# Tuning a minibinder against an Agenet domain protein

The target is an Agenet domain-containing protein from Pentapetalae.

Target sequence: MGDSEEEWLKKGAEVEVSFEDEGFRGSWYTATVLRTVSKKNNKIFVEFHSLMADDRGSKPLREFVNVILVRPVPPRELSRTFKLSEEVDAFHNDGWWEGIVTAILQDSRYSVFFRSSREQIDFPDSDLRLHREWVHGIWVVVDRKSWLPMEFWGIFIGFSWRTISDDPCHRIFHCCVVYLDLHKDTLW

Starting binder: MKLINMTSEETKAFIDEQKEKIKGPPLEDQARIFLKLFVSTGQEEFFKAFIETFKEYYEEYLKNR

In silico complex, binder last:
Amino acid sequence: MGDSEEEWLKKGAEVEVSFEDEGFRGSWYTATVLRTVSKKNNKIFVEFHSLMADDRGSKPLREFVNVILVRPVPPRELSRTFKLSEEVDAFHNDGWWEGIVTAILQDSRYSVFFRSSREQIDFPDSDLRLHREWVHGIWVVVDRKSWLPMEFWGIFIGFSWRTISDDPCHRIFHCCVVYLDLHKDTLW
Amino acid sequence: MKLINMTSEETKAFIDEQKEKIKGPPLEDQARIFLKLFVSTGQEEFFKAFIETFKEYYEEYLKNR
Repeated sequence: MGDSEEEWLKKGAEVEVSFEDEGFRGSWYTATVLRTVSKKNNKIFVEFHSLMADDRGSKPLREFVNVILVRPVPPRELSRTFKLSEEVDAFHNDGWWEGIVTAILQDSRYSVFFRSSREQIDFPDSDLRLHREWVHGIWVVVDRKSWLPMEFWGIFIGFSWRTISDDPCHRIFHCCVVYLDLHKDTLW
Repeated sequence: MKLINMTSEETKAFIDEQKEKIKGPPLEDQARIFLKLFVSTGQEEFFKAFIETFKEYYEEYLKNR
């Protein structure tokens, strides 16, 4: 009975909210719960920390959102040191946007590539966090660094080098592209 | 900076700048970045950069396995 209401969804808790709109894909916005989930419609009433209800930014946005679009705030890292190719969230346009570290810069700054917008933007470490997924009540760091077996890459590189090196056989190139697309969830 | 609809010359210039920014880090991570940029943008220059970088990494992998 008590386990049907989770502590992180109670009034006063901080949560993150996603939106179904295409322009918000891959983002999370911090909010405070004002009313816990309604069993009638599975909605929760929240007040956003950064999104505003008016164009002048004088009043925070308050909305009823479906609880499936809500998660707790992720754990804080003790260190804000990130590695090349690491999955991160960057604070951008009042929300946390998923990206990948493409460069380590001076003064604790990083370049981040956003798949959703196809942009690369530089950030201070204070605007970054490790990317995590909330899965069935557990925080998960998704490992997207696995390669296909090395024997495959030996063969694949042989084909692709011929394609690059003046061999006009773009059918081989397209076969490689199709194969990578079939396995993109493993690689990406 | 938007990484889509770039000309071949613009993409090559970006790759040259990127290589300077990431000088010295593991080749594996450099290759992974270029592969992800290729998968996301479809730019053939990123695929070529991936292959060149990964070939160097793979040769080191074979040497040290």

Every structure and outcome here is a computer's prediction, and none has been measured in a lab.

## The third helix

What does Y61T do near the binder's C-terminus?

Prediction: Affinity is lower. Threonine still touches the target's M150, as tyrosine does, but distant hydrogen bonds to the target's W147 and S85 disappear. The larger ring may help seat the whole binder. The starting design remains the template, the best design so far, on which each variant is built.

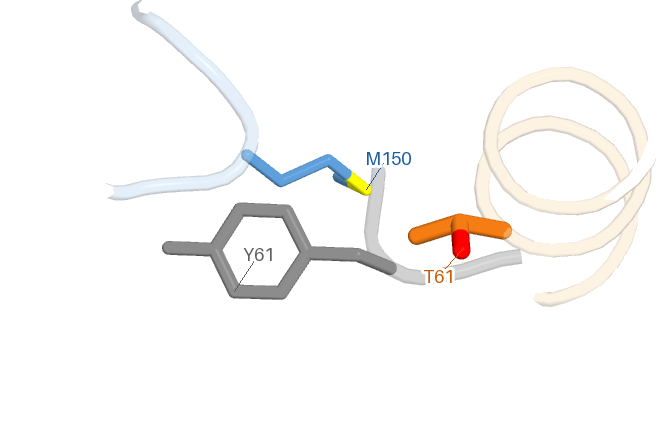
Y61T beside target M150, with the old side chain gray, the new one orange and target residues blue. Dashes in these pictures mark polar contacts in a single prediction; the text goes by what most predictions agree on, which may be fewer bonds.

## The central helix and N-terminal region

How do R32L and L37V fare in the binder's second, central helix?

Prediction: A large loss, with no reliable binding arrangement. In the template, R32 hydrogen-bonds to the target's S85 and K145 backbone and lies against its W147, while L37 meets target F113. Leucine cannot form those bonds and valine has less reach, so either could be responsible.

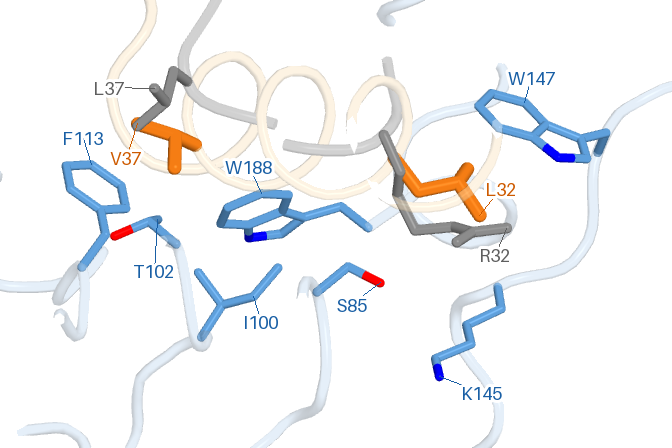
R32L and L37V overlaid on the template's pose, with target S85, F113, K145 and W147.

What about Q18L, in the first helix?

Prediction: The modelled interface deteriorates sharply, and the binder's placement becomes uncertain. Q18 normally hydrogen-bonds to the target's Q120 and T102 backbone. Leucine is similar in size but has no amide, suggesting that polar bonding matters here.

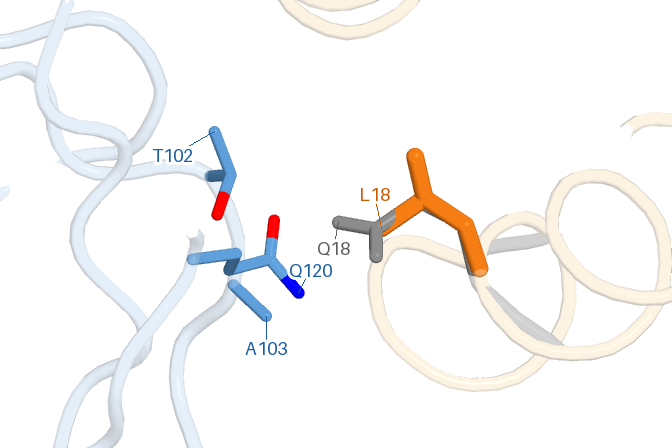
Q18L overlaid on the template's pose, near target T102, A103 and Q120.

What happens with L3K and E28Q?

Prediction: The pair greatly diminishes binding, leaving no convincing complex. The template's L3 rests on target F113 and bonds backbone to backbone with target R118, while its E28 hydrogen-bonds to target W147. Lysine puts charge at a greasy contact and glutamine may accept a hydrogen bond less well, but their effects cannot be separated.

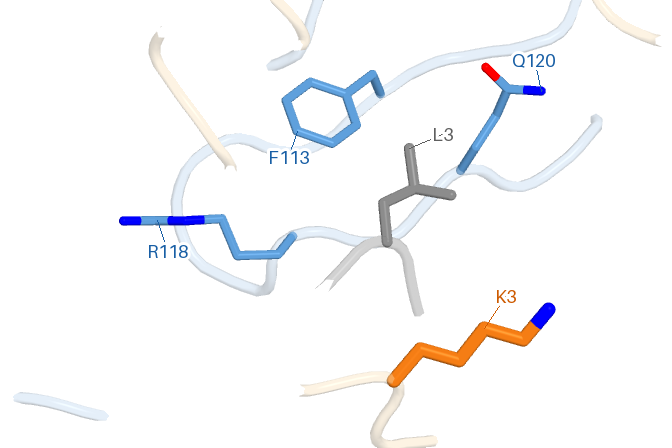
L3K overlaid on the template's pose, near target F113, R118 and Q120.

How do the neighboring substitutions V39L and S40A perform?

Prediction: A gain. V39 only grazes the target's K184, whereas the longer leucine reaches its L187 and W188. Alanine keeps serine's contact with target F113 and the backbone bond to target R118, and also meets W188. Better nonpolar coverage of that tryptophan is a plausible explanation. Both substitutions enter the template.

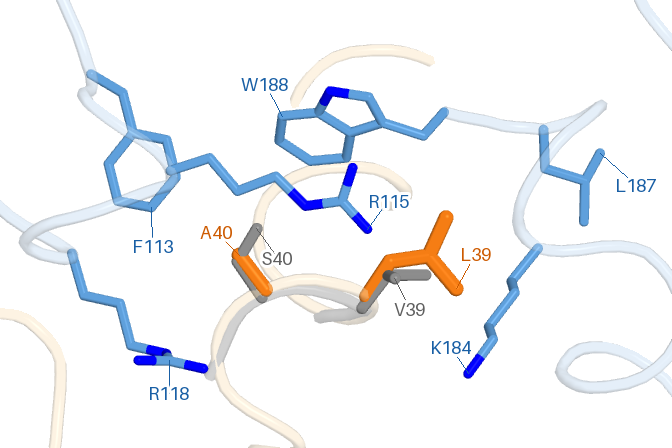
V39L and S40A among target F113, R118, L187 and W188.

What if K36D is combined with L39V?

Prediction: Affinity is much lower, and no dependable pose emerges. The template's K36 forms a salt bridge with target E87 and lies along target I100 and W188. Aspartate is shorter and would repel E87. Since the starting design docks with V39, the charge reversal is the likelier cause, though it is not tested alone.

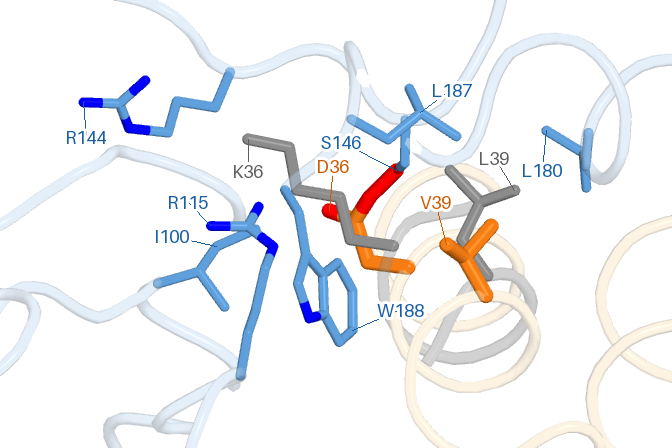
K36D and L39V overlaid on the template's pose, with target I100, R144, L187 and W188.

## Facing the target's helices

What do L39H and I51T do together?

Prediction: They are computed to be strongly unfavorable. Histidine keeps leucine's contact with target W188 but loses L187. On the binder's third helix, I51 nestles among target F156, W161 and I164, whereas threonine finds no stable partner. The binder shifts, probably because these more polar residues suit the oily surfaces poorly.

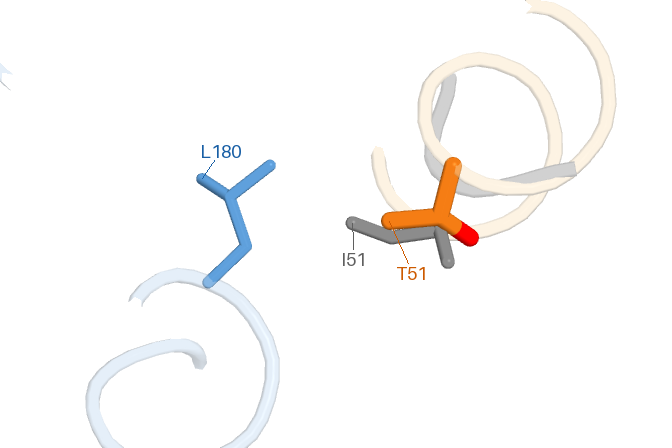
I51T with target L180, the old binder overlaid on the new pose.

How does Y58I fare farther along the third helix?

Prediction: A large loss. Tyrosine hydrogen-bonds to the target's M150 backbone and covers its M150, W153, G154 and I157. Isoleucine touches only target W153 and W161, and binder E28 loses hold of target W147. Greasiness alone seems a poor replacement for the ring and its hydroxyl.

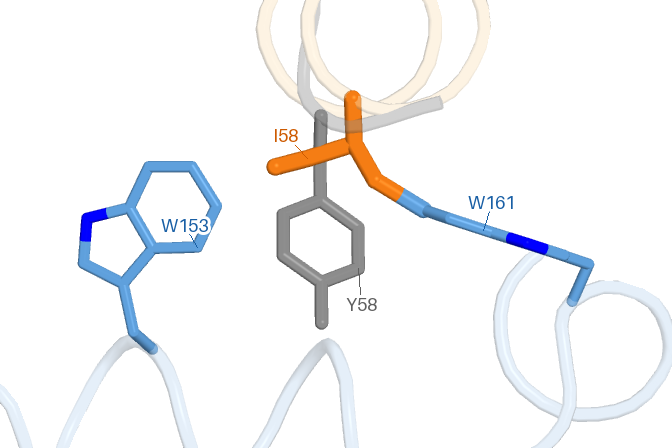
Y58I with target W153 and W161, the old binder overlaid on the new pose.

## Around the central helix

What is the effect of E28R with I33E?

Prediction: Binding is greatly diminished, with no trustworthy docking. Arginine cannot accept the hydrogen bond that E28 takes from target W147. Glutamate brings charge to where I33 sits against target L84, S85 and T102. Either change could unseat the helix.

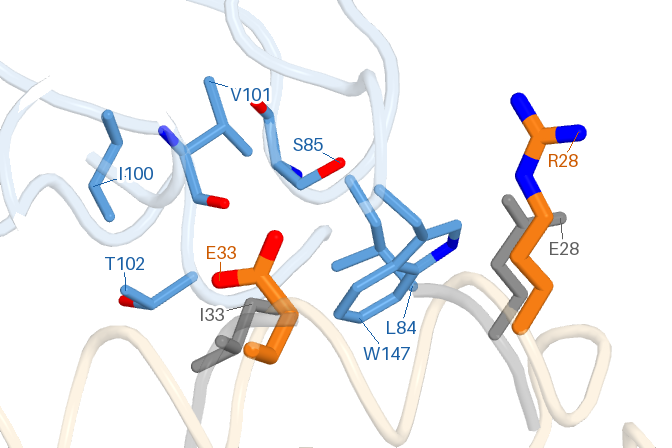
E28R and I33E overlaid on the template's pose, with target L84, S85, T102 and W147.

What does L37Y do on its own?

Prediction: It boosts binding. Leucine touches only the target's F113. Tyrosine keeps that contact, extends to target T102 and hydrogen-bonds to target Q120. A ring with a polar tip appears well matched to this partly aromatic, partly polar stretch of the target's strands. Y37 joins the template.

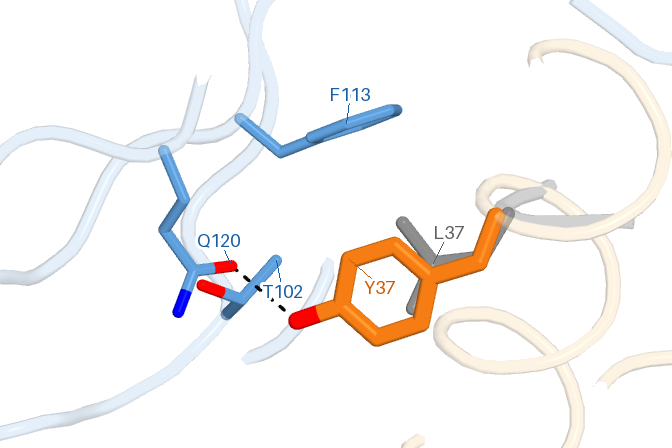
L37Y beside target T102, F113 and Q120.

And L39F, two positions along?

Prediction: The modelled interface deteriorates. Phenylalanine trades leucine's contacts with target L187 and W188 for L180, D181 and K184, while binder F38 loses its contact with L180. The ring may fit poorly where leucine sits, and may displace its neighbor. Leucine stays.

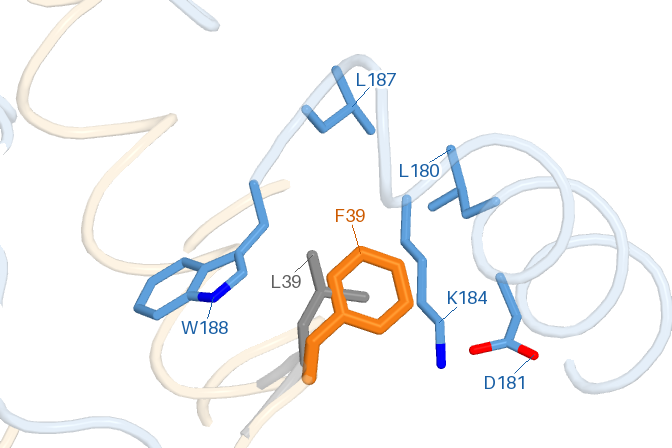
L39F among target L180, D181, K184, L187 and W188.

## The outer helices and N-terminus

How do I22M and Y61W perform as a pair?

Prediction: Affinity is higher. In the first helix, methionine keeps isoleucine's contact with target L84 but gives up A103. In the third, tryptophan meets target M150 just as tyrosine does. These contacts do not explain the gain, and neither substitution can claim it alone. Both are carried forward.

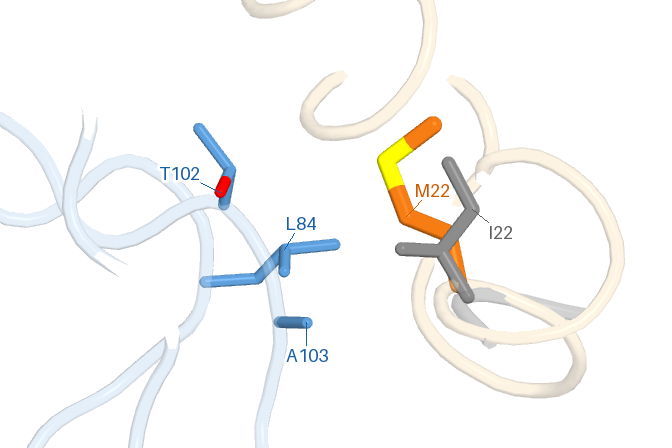
I22M near target L84, T102 and A103.

What about K2L with K48F?

Prediction: The combination is strongly unfavorable. The binder's K2 lies against target E119 and its K48 against target I164, but neither replacement holds a lasting contact. The pose moves, and binder I51 slips off target F156 and S160. Lysine's flexible reach, or its charge near E119, may be what is missed.

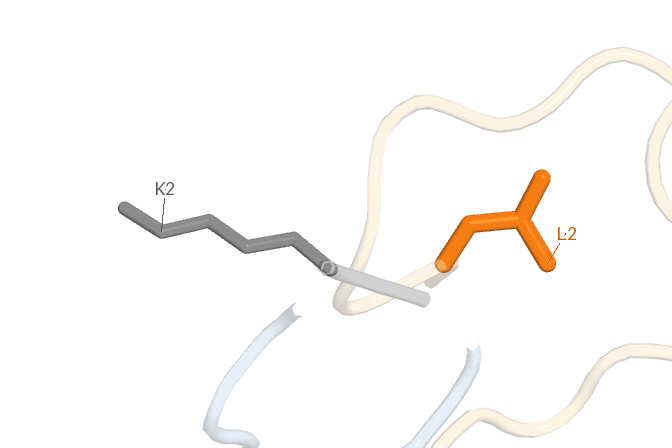
K2L, with the old binder overlaid on the new pose and no target residue close enough to draw.

What happens when I33V accompanies W61Y?

Prediction: Affinity is essentially unchanged. Valine preserves isoleucine's contacts with target L84, S85 and T102, and tyrosine still meets target M150. Both sites seem to tolerate a similar side chain, although opposing effects could cancel. The template keeps I33 and W61.

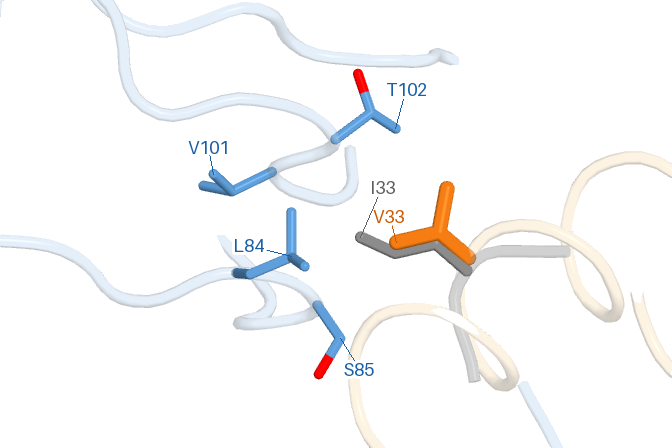
I33V beside target L84, S85, V101 and T102.

## The central and first helices

How do R32A and A40Q fare?

Prediction: A large loss, with no credible pose. Alanine cannot reproduce R32's hydrogen bonds to target S85 and K145. Glutamine may crowd the space where A40 meets target F113 and W188. Both variants that remove R32 lose heavily, but each carries a second substitution.

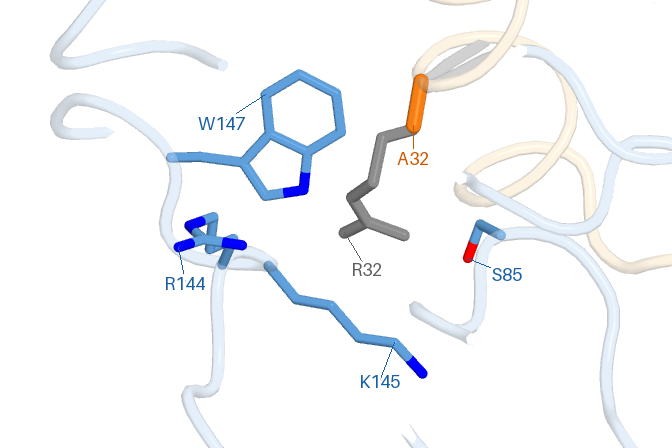
R32A overlaid on the template's pose, with target S85, R144, K145 and W147.

What does Q18V do?

Prediction: Affinity is far lower, and the binder has no well-defined placement. Like leucine, valine cannot make glutamine's hydrogen bonds to target T102 and Q120. The matching results from two nonpolar residues of different size point to the missing amide.

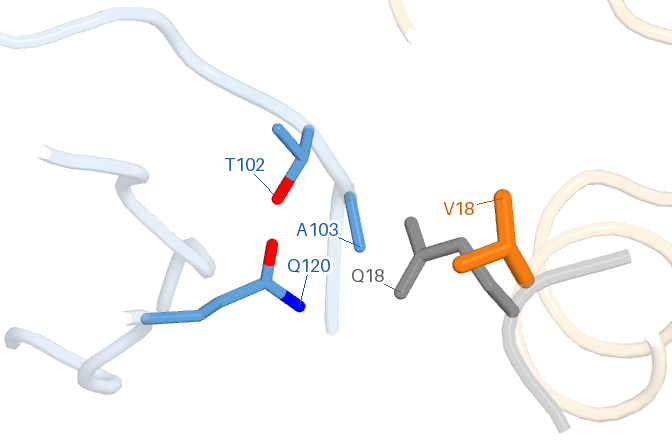
Q18V overlaid on the template's pose, near target T102, A103 and Q120.

And F14S, one helical turn earlier?

Prediction: The modelled interface deteriorates severely, leaving no reliable complex. Binder F14 merely brushes target Q120, so direct contact does not account for this. The ring may instead support the binder's own fold.

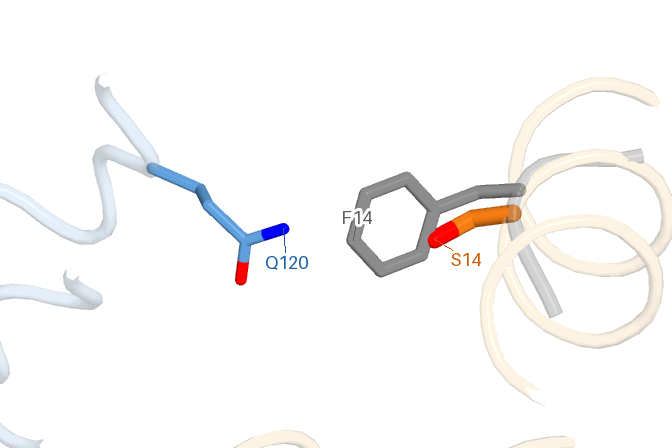
F14S overlaid on the template's pose, near target Q120.

## What this target wants

The best design carries I22M, L37Y, V39L, S40A and Y61W. Its predicted binding is far better than the starting design's, and its interface is modelled with confidence.

Final binder: MKLINMTSEETKAFIDEQKEKMKGPPLEDQARIFLKYFLATGQEEFFKAFIETFKEYYEEWLKNR

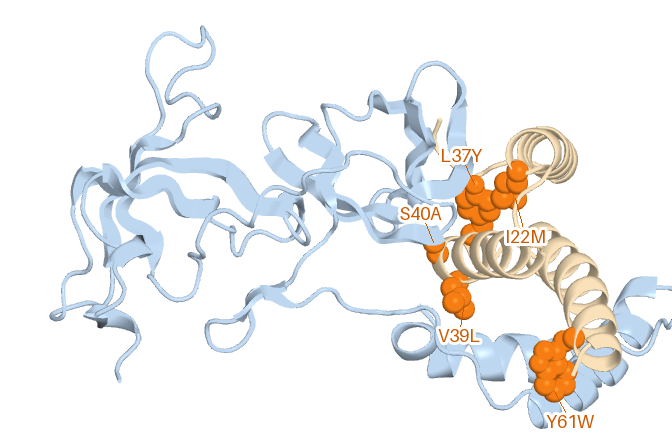
The final complex, with the target pale blue, the binder pale orange and side chains that differ from the start as orange spheres.

Along the target's strands, the predictions favor hydrogen bonding from binder Q18 and Y37, both of which reach target T102 and Q120. They also support keeping binder E28 and R32 around target W147, and the long K36 beside target W188, although those residues are only ever changed in pairs.

Hydrophobic positions appear to need the right shape. The predictions favor leucine at binder position 39, against target L187 and W188, next to a small alanine at 40. Isoleucine or valine seems to suit position 33. Against the target's helices, they favor I51, tyrosine at 58 and an aromatic ring at 61.

The predictions argue against replacing binder Q18 with a nonpolar residue, putting a ring at 39 or shrinking F14, despite its slight target contact. More tentatively, they discourage charge at binder positions 3 and 33, charge reversals at 28 and 36, and hydrophobic replacements for K2 and K48.